# Refining a minibinder against a bacterial methyl-accepting transducer protein

The target is a bacterial methyl-accepting transducer domain-containing protein.

Target sequence: MGGTVEQIGQIQQVIQTVNELVTHIAAAVEQQAMTTRSMAQNIGQAALGVEGVTASVAEAAVSRSIAAEIAGVNAASQDVNQAVAAVNTQAEELSSLGAALKEMVEQFNLNGQLPER

Starting binder: RLKRKLKKLKEYKKTLKKIKKEYKEWEKEVKKTRKKIIKAKKKLRKIKDDDLDGWREVRRTLQDLLDEVDDQNRDGRKLNKRVQDLIAKIRKLR

Folding the sequences together gives this model.
Amino acid sequence: MGGTVEQIGQIQQVIQTVNELVTHIAAAVEQQAMTTRSMAQNIGQAALGVEGVTASVAEAAVSRSIAAEIAGVNAASQDVNQAVAAVNTQAEELSSLGAALKEMVEQFNLNGQLPER
Amino acid sequence: RLKRKLKKLKEYKKTLKKIKKEYKEWEKEVKKTRKKIIKAKKKLRKIKDDDLDGWREVRRTLQDLLDEVDDQNRDGRKLNKRVQDLIAKIRKLR
């Protein structure tokens, strides 16, 4: 009988830690989604800025080597934009997964129960 | 002057290529962690109420996942700052 009470206490402690960890993971995933969106916006701004400089240089009677460098910068900017779009989708899925984990833990908290045997 | 602008354009192209590589690596790690979180969610649903060992194992898995996500968020913020610094440099070039 004493071992059963101690075992219930140990389960309660582990479940409480699991609840805390799920809450922290959900918050961290929300932050990860926000960081991803901010990065996508910033990379878009950088790409637009490079296009503006590229246009300014092109108007100044640009040599063949400058035209090649401009094309390279534009290609690199497009590659980054494509990578950002893919990560934005993953960030949304991670945020949804964090919310789902939080709901699962909240079922344990709302019931306020350990397994009874 | 055009020469100065061309030199800086070459520099910014190199920086964008480096950032793309680091961002792709960051994306790959986030994707791996997402799969681990999905597996942990499935495991959490299967744990019997009186399975102390099962609860302890999930606790350890969730601790590891939290550390992974926190590390990834820190790395993401560093990448974001590098892009913000690049934007500032591009604005000065205009």

All structures and effects described here come from computation rather than experiment.

## Round 1: V30L/Q63L

Val30, in the binder's first helix, touches target Gln32, while Gln63, in the second, lies against target Leu21. Replacing both with leucine is predicted to be neutral, so the starting design remains the incumbent. Leu30 meets target Gln90 and Leu94 instead, and Leu63 keeps the same partner. The extra hydrophobic surface apparently adds little.

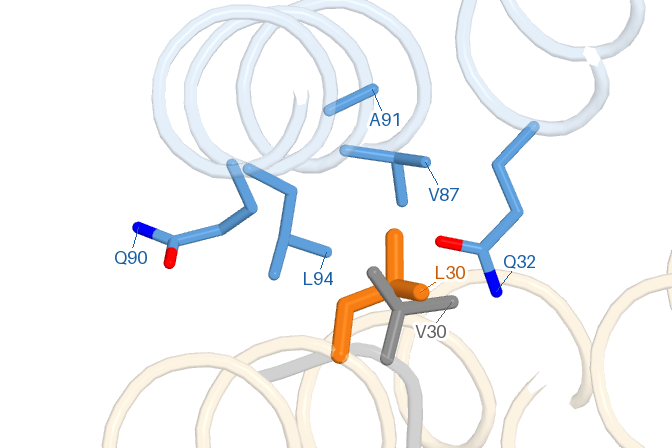
V30L near target Gln32, Gln90 and Leu94, with the old side chain gray, the new one orange and target residues blue. These views use one predicted model apiece and draw its polar contacts as dashes; the text follows the consensus of the predictions, so the two can differ.

## Round 2: Q63F

An aromatic ring replaces the binder's Gln63 beside target Leu21. The variant ranks level with the incumbent and is set aside. Phe63 reaches no additional partner, which may explain why its bulk brings no advantage.

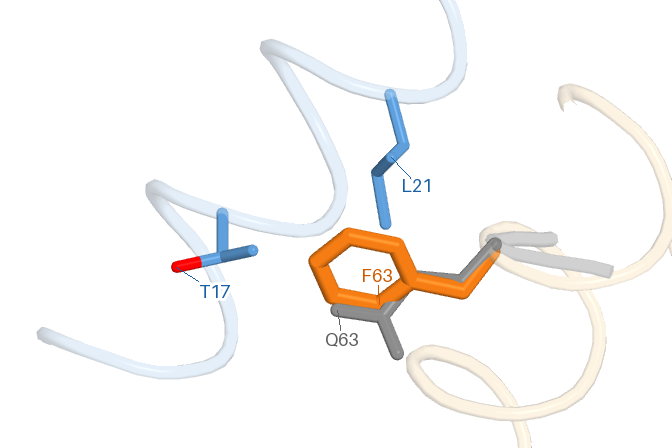
Q63F beside target Thr17 and Leu21.

## Round 3: Q63L

Binder Gln63, against target Leu21, now becomes leucine on its own. The ranking holds steady, and the change is dropped. Leu63 also touches Leu21, suggesting that polar, aliphatic and aromatic side chains serve this contact about equally.

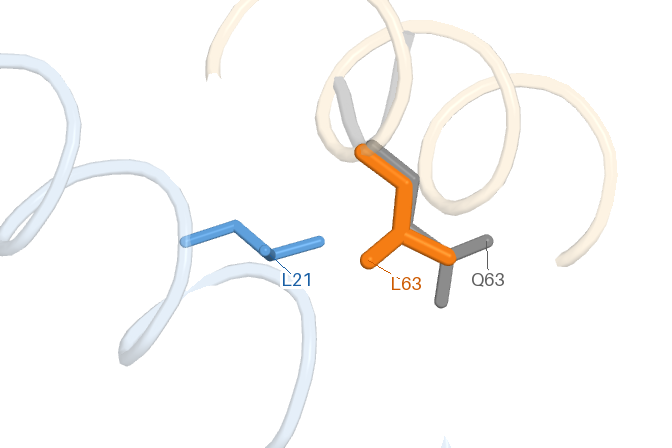
Q63L beside target Leu21, with the old binder superimposed on the new pose.

## Round 4: V30E/R94Q

The binder's Val30 contacts target Gln32, and its terminal Arg94 grazes target Gly49 and Val53. Changing them to glutamate and glutamine is predicted to strengthen binding, making this the incumbent.

Glu30 hydrogen-bonds to target Gln90 and touches target Leu94. Binder Gln94 hydrogen-bonds to the backbone of Gly49 and rests on Val53. Either new polar link could contribute, but neither change is tested alone.

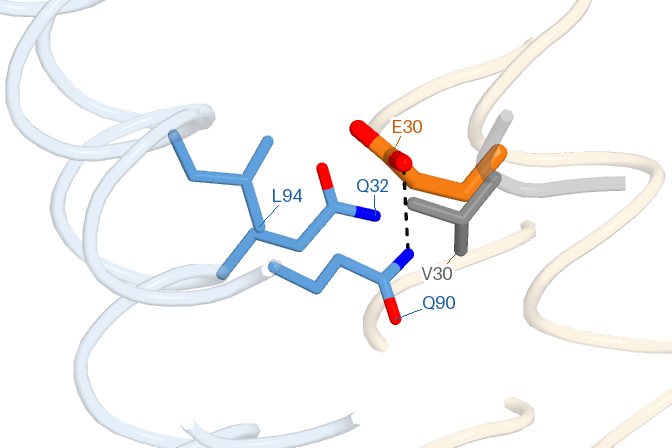
V30E among target Gln32, Gln90 and Leu94.

## Round 5: L66V/R91L

In the binder's second helix, Leu66 sits against target His24 and Ile25, and Arg91 brushes target Gln45. The double change ranks lower and is discarded. Val66 retains both partners and adds target Leu21, while Leu91 makes no lasting contact. Valine's poorer helix propensity or the loss of a surface charge could be responsible.

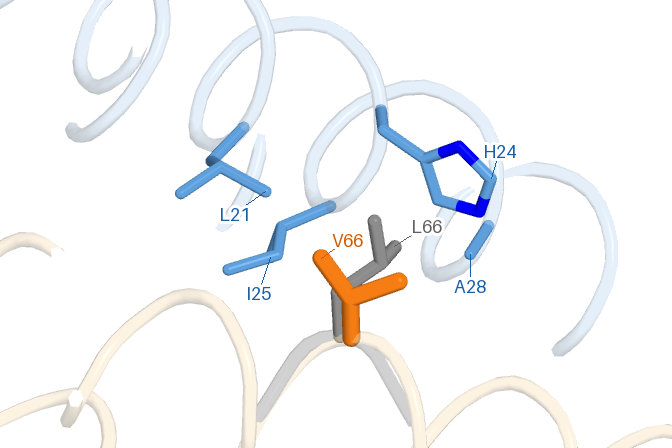
L66V with target Leu21, His24, Ile25 and Ala28.

## Round 6: K10R/Q72M

Lys10, in the binder's first helix, touches target Glu69, and Gln72, in the second, hydrogen-bonds to target Gln32. The pair of changes is computed to be unfavorable, so the incumbent stands. Arg10 gains a salt bridge to Glu69, but Met72 only skims Gln32. The lost hydrogen bond may be the cost, or arginine itself may be unhelpful here.

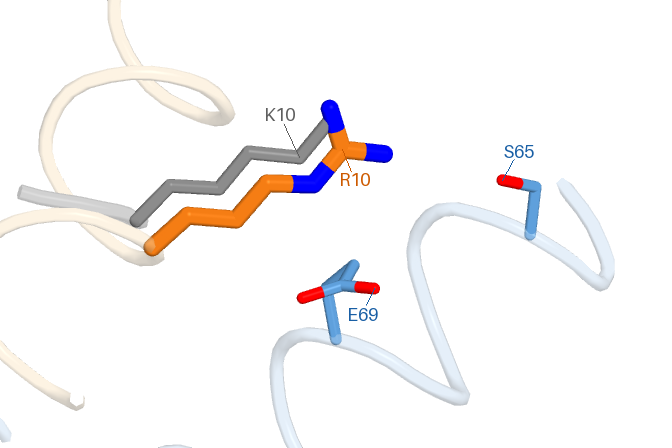
K10R near target Ser65 and Glu69.

## Round 7: Q94W

Tryptophan replaces the binder's terminal Gln94, which bonds to the backbone of target Gly49 and touches Val53. This is predicted to weaken binding greatly and is rejected. Trp94 spreads over target Val53, Ser56 and Val57, but the hydrogen bond disappears, and binder Lys5 and Leu9 lose Val57. The large ring may disrupt packing that was already useful.

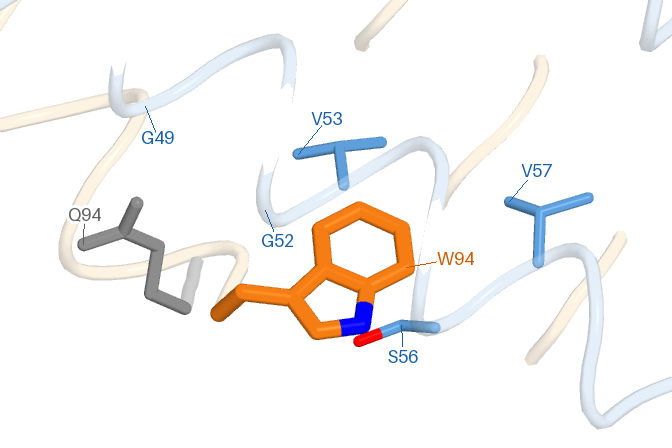
Q94W with target Gly49, Val53, Ser56 and Val57.

## Round 8: K10N

Binder Lys10, lying against target Glu69, becomes a shorter, uncharged asparagine. The variant ranks far higher and takes over as incumbent. Asn10 has no persistent target partner, and some contacts elsewhere vanish, so the contacts do not explain the gain. Together with round 6, it suggests that a long, positive side chain suits this position poorly.

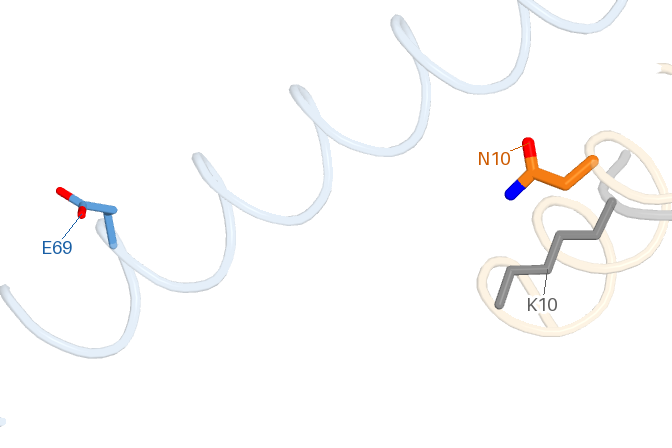
K10N near target Glu69.

## Round 9: I37T/R59Y

Ile37, in the binder's first helix, touches target Ile25, and Arg59, in the second, lies along target Val14 and Thr17. Changing both is predicted to be strongly deleterious, and neither change is kept. Thr37 loses its partner, Tyr59 shifts to target Thr17 and Leu21, and binder Gln63 loses Leu21. Lost hydrophobic packing and crowding by tyrosine are both plausible causes.

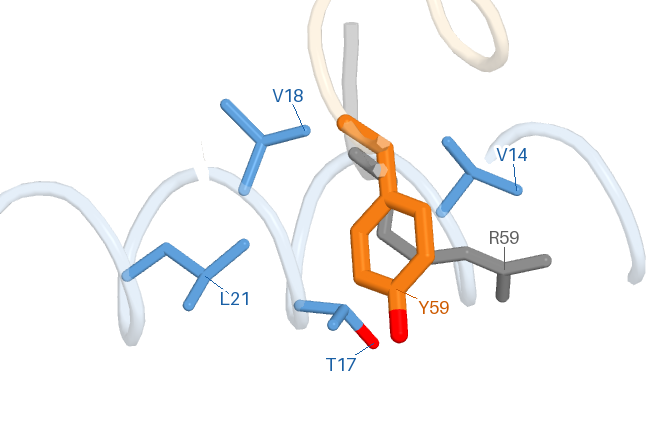
R59Y among target Val14, Thr17, Val18 and Leu21.

## Round 10: L66Q

Glutamine replaces binder Leu66 against target His24 and Ile25. The computed effect is neutral, and leucine stays. Gln66 keeps both partners and adds target Leu21, while binder Asp70 gains a hydrogen bond to His24. These additions may offset the reduced hydrophobicity.

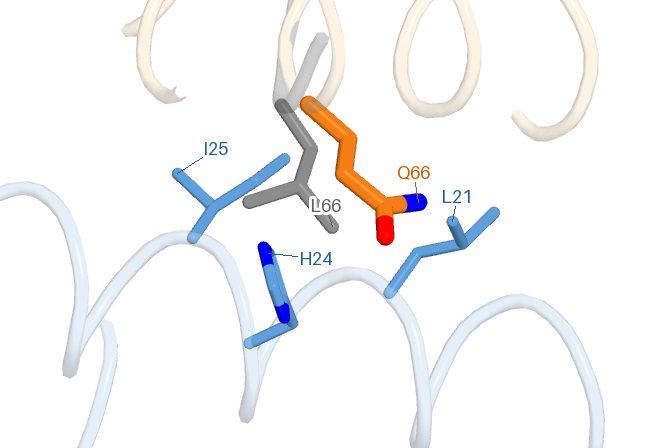
L66Q with target Leu21, His24 and Ile25, the old binder overlaid on the new pose.

## Round 11: I90F

Ile90, late in the binder's second helix, nestles against target Ala46, Gly49 and Val50. Phenylalanine here is predicted to diminish binding sharply and is not adopted. Phe90 loses Gly49, and binder Leu79 loses target Met39, although the first helix gains contacts. The rigid ring probably fits this shallow patch less well than isoleucine.

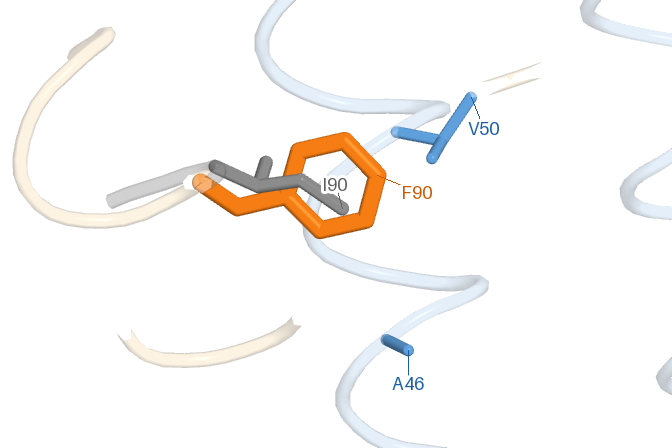
I90F beside target Ala46 and Val50, the old binder overlaid on the new pose.

## Round 12: Y23F/W26Y

In the binder's first helix, Tyr23 touches target Met39 and Ile43, and Trp26 covers target Gln32, Thr35, Thr36 and Met39. The two changes together are predicted to boost binding and enter the incumbent.

Phe23 adds target Thr36 and Ala40, whereas Tyr26 keeps only Met39. Binder Glu30 gains a hydrogen bond to Thr36, and binder Asn73 gains one to the Gln32 backbone. Removing a hydroxyl may suit this largely nonpolar patch, and the smaller ring at 26 may make room for Glu30, but their contributions cannot be separated.

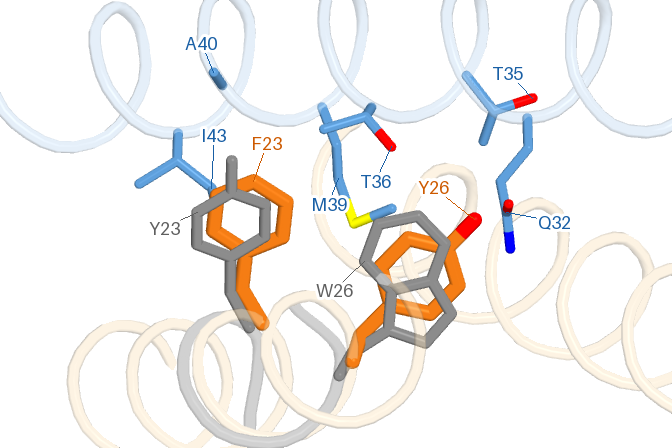
Y23F/W26Y with target Gln32, Thr36, Met39, Ala40 and Ile43.

## Round 13: L66A/I90A

Alanine replaces binder Leu66, against target His24 and Ile25, and binder Ile90, against target Ala46, Gly49 and Val50. The design ranks far lower and is discarded. Ala66 retains only Ile25, and Ala90 only Gly49. Methyl groups seem too small to fill these sites, though either change could account for most of the loss.

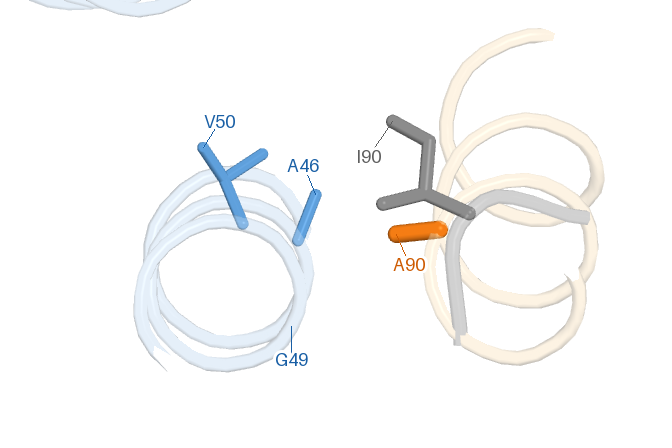
I90A with target Ala46, Gly49 and Val50, the old binder overlaid on the new pose.

## Round 14: R34H/I87V

Arg34, in the binder's first helix, has no stable partner, while Ile87, in the second, touches target Asn42, Gln45 and Ala46. Predicted binding is essentially unchanged, so the incumbent stays. His34 hydrogen-bonds to target Gln32, and the shorter Val87 loses Asn42. The effects may cancel, or both may be small.

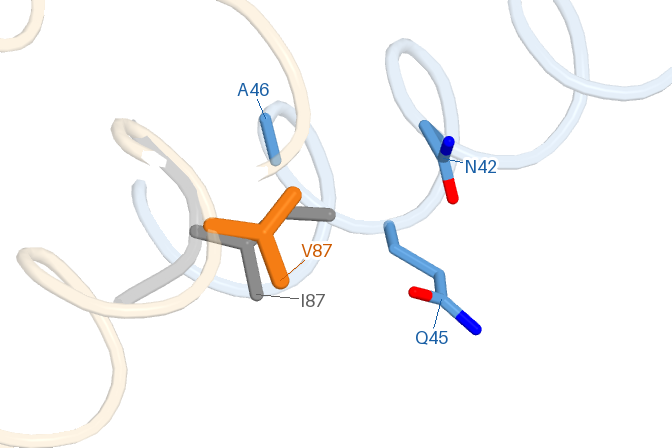
I87V near target Asn42, Gln45 and Ala46.

## Round 15: R34H/K41L

Neither Arg34 nor Lys41, both in the binder's first helix, consistently reaches the target. Their replacement is predicted to be neutral and is not retained. His34 again bonds to target Gln32, and Leu41 meets target Val22. Added contacts evidently need not improve a design.

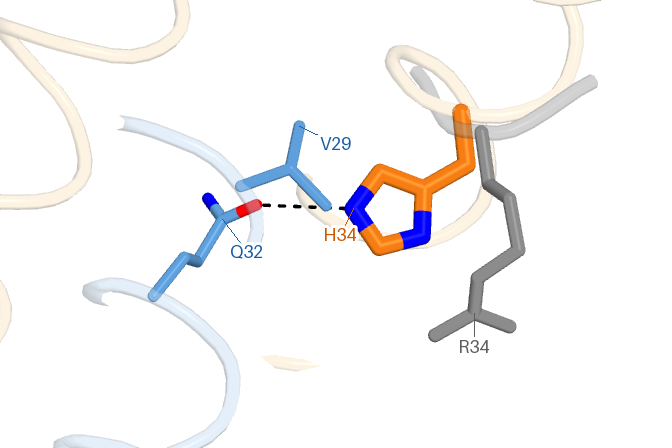
R34H beside target Val29 and Gln32.

## Round 16: N80V

Asn80, in the binder's second helix, hydrogen-bonds to target Ser38 and Asn42 and touches Met39. Valine here is computed to be highly unfavorable, so asparagine stays. Val80 preserves only the Met39 contact. Its side chain cannot form hydrogen bonds, which probably leaves the polar target partners unsatisfied.

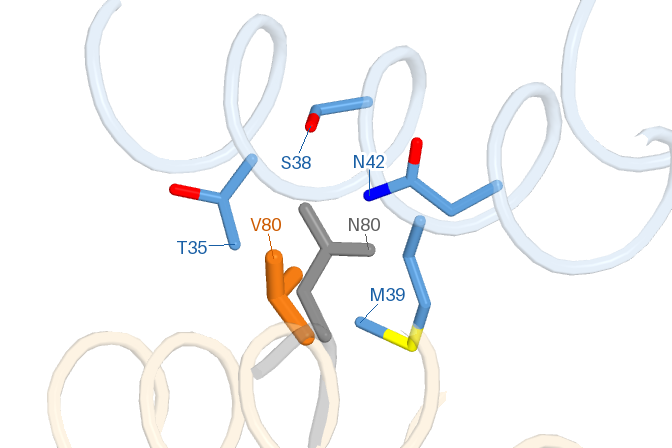
N80V with target Ser38, Met39 and Asn42, the old binder overlaid on the new pose.

## Round 17: L6I/I47L

Leu6, early in the binder's first helix, grazes target Val57, and Ile47, in the connecting loop, has no regular partner. The variant ranks alongside the incumbent, which is retained. Ile6 settles against Val57, while Leu47 remains unengaged. Such conservative changes probably alter too little to matter.

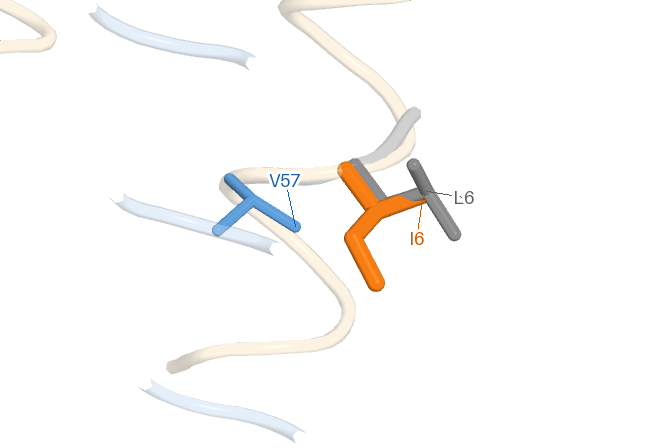
L6I beside target Val57.

## The final design and what the target wants

The best design is the incumbent from round 12, carrying K10N/Y23F/W26Y/V30E/R94Q. It ranks far higher than the start, and its interface is predicted with confidence.

Final binder: RLKRKLKKLNEYKKTLKKIKKEFKEYEKEEKKTRKKIIKAKKKLRKIKDDDLDGWREVRRTLQDLLDEVDDQNRDGRKLNKRVQDLIAKIRKLQ

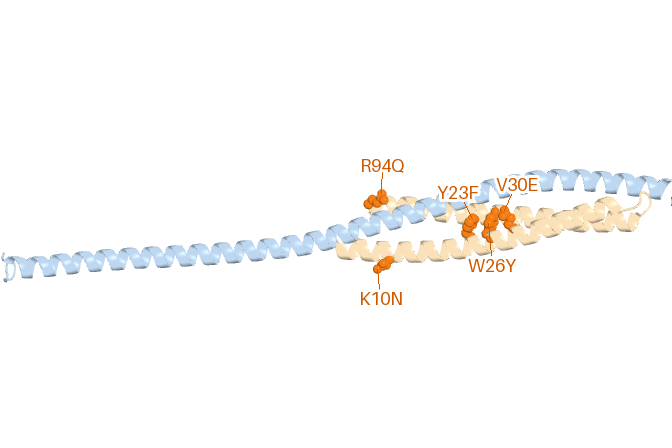
The final complex, with the target pale blue, the binder pale orange and side chains that differ from the start as orange spheres.

The predictions favor a long hydrophobic stripe along the target's helical surface. Binder Trp55, Leu62, Leu66 and Ile37 cover the target from Val14 to Ile25. Binder Phe23, Leu79, Val83, Ile87 and Ile90 continue from target Thr36 to Val50. Phenylalanine at 23 is favored together with tyrosine at 26, and position 90 appears to need a medium-sized aliphatic side chain.

Polar residues punctuate this stripe. Binder Asn80, bonding to target Ser38 and Asn42, has the clearest support, with Gln94 also preferred to tryptophan. Evidence for binder Glu30 and Gln72 comes only from paired changes. Position 10 favors asparagine over lysine, while 63 is permissive and 66 tolerates glutamine.

The predictions argue against bulky aromatics at binder positions 90 and 94, trimming 66 and 90 together to alanine, the I37T/R59Y pair, and trading the amide at 80 for a hydrophobic group.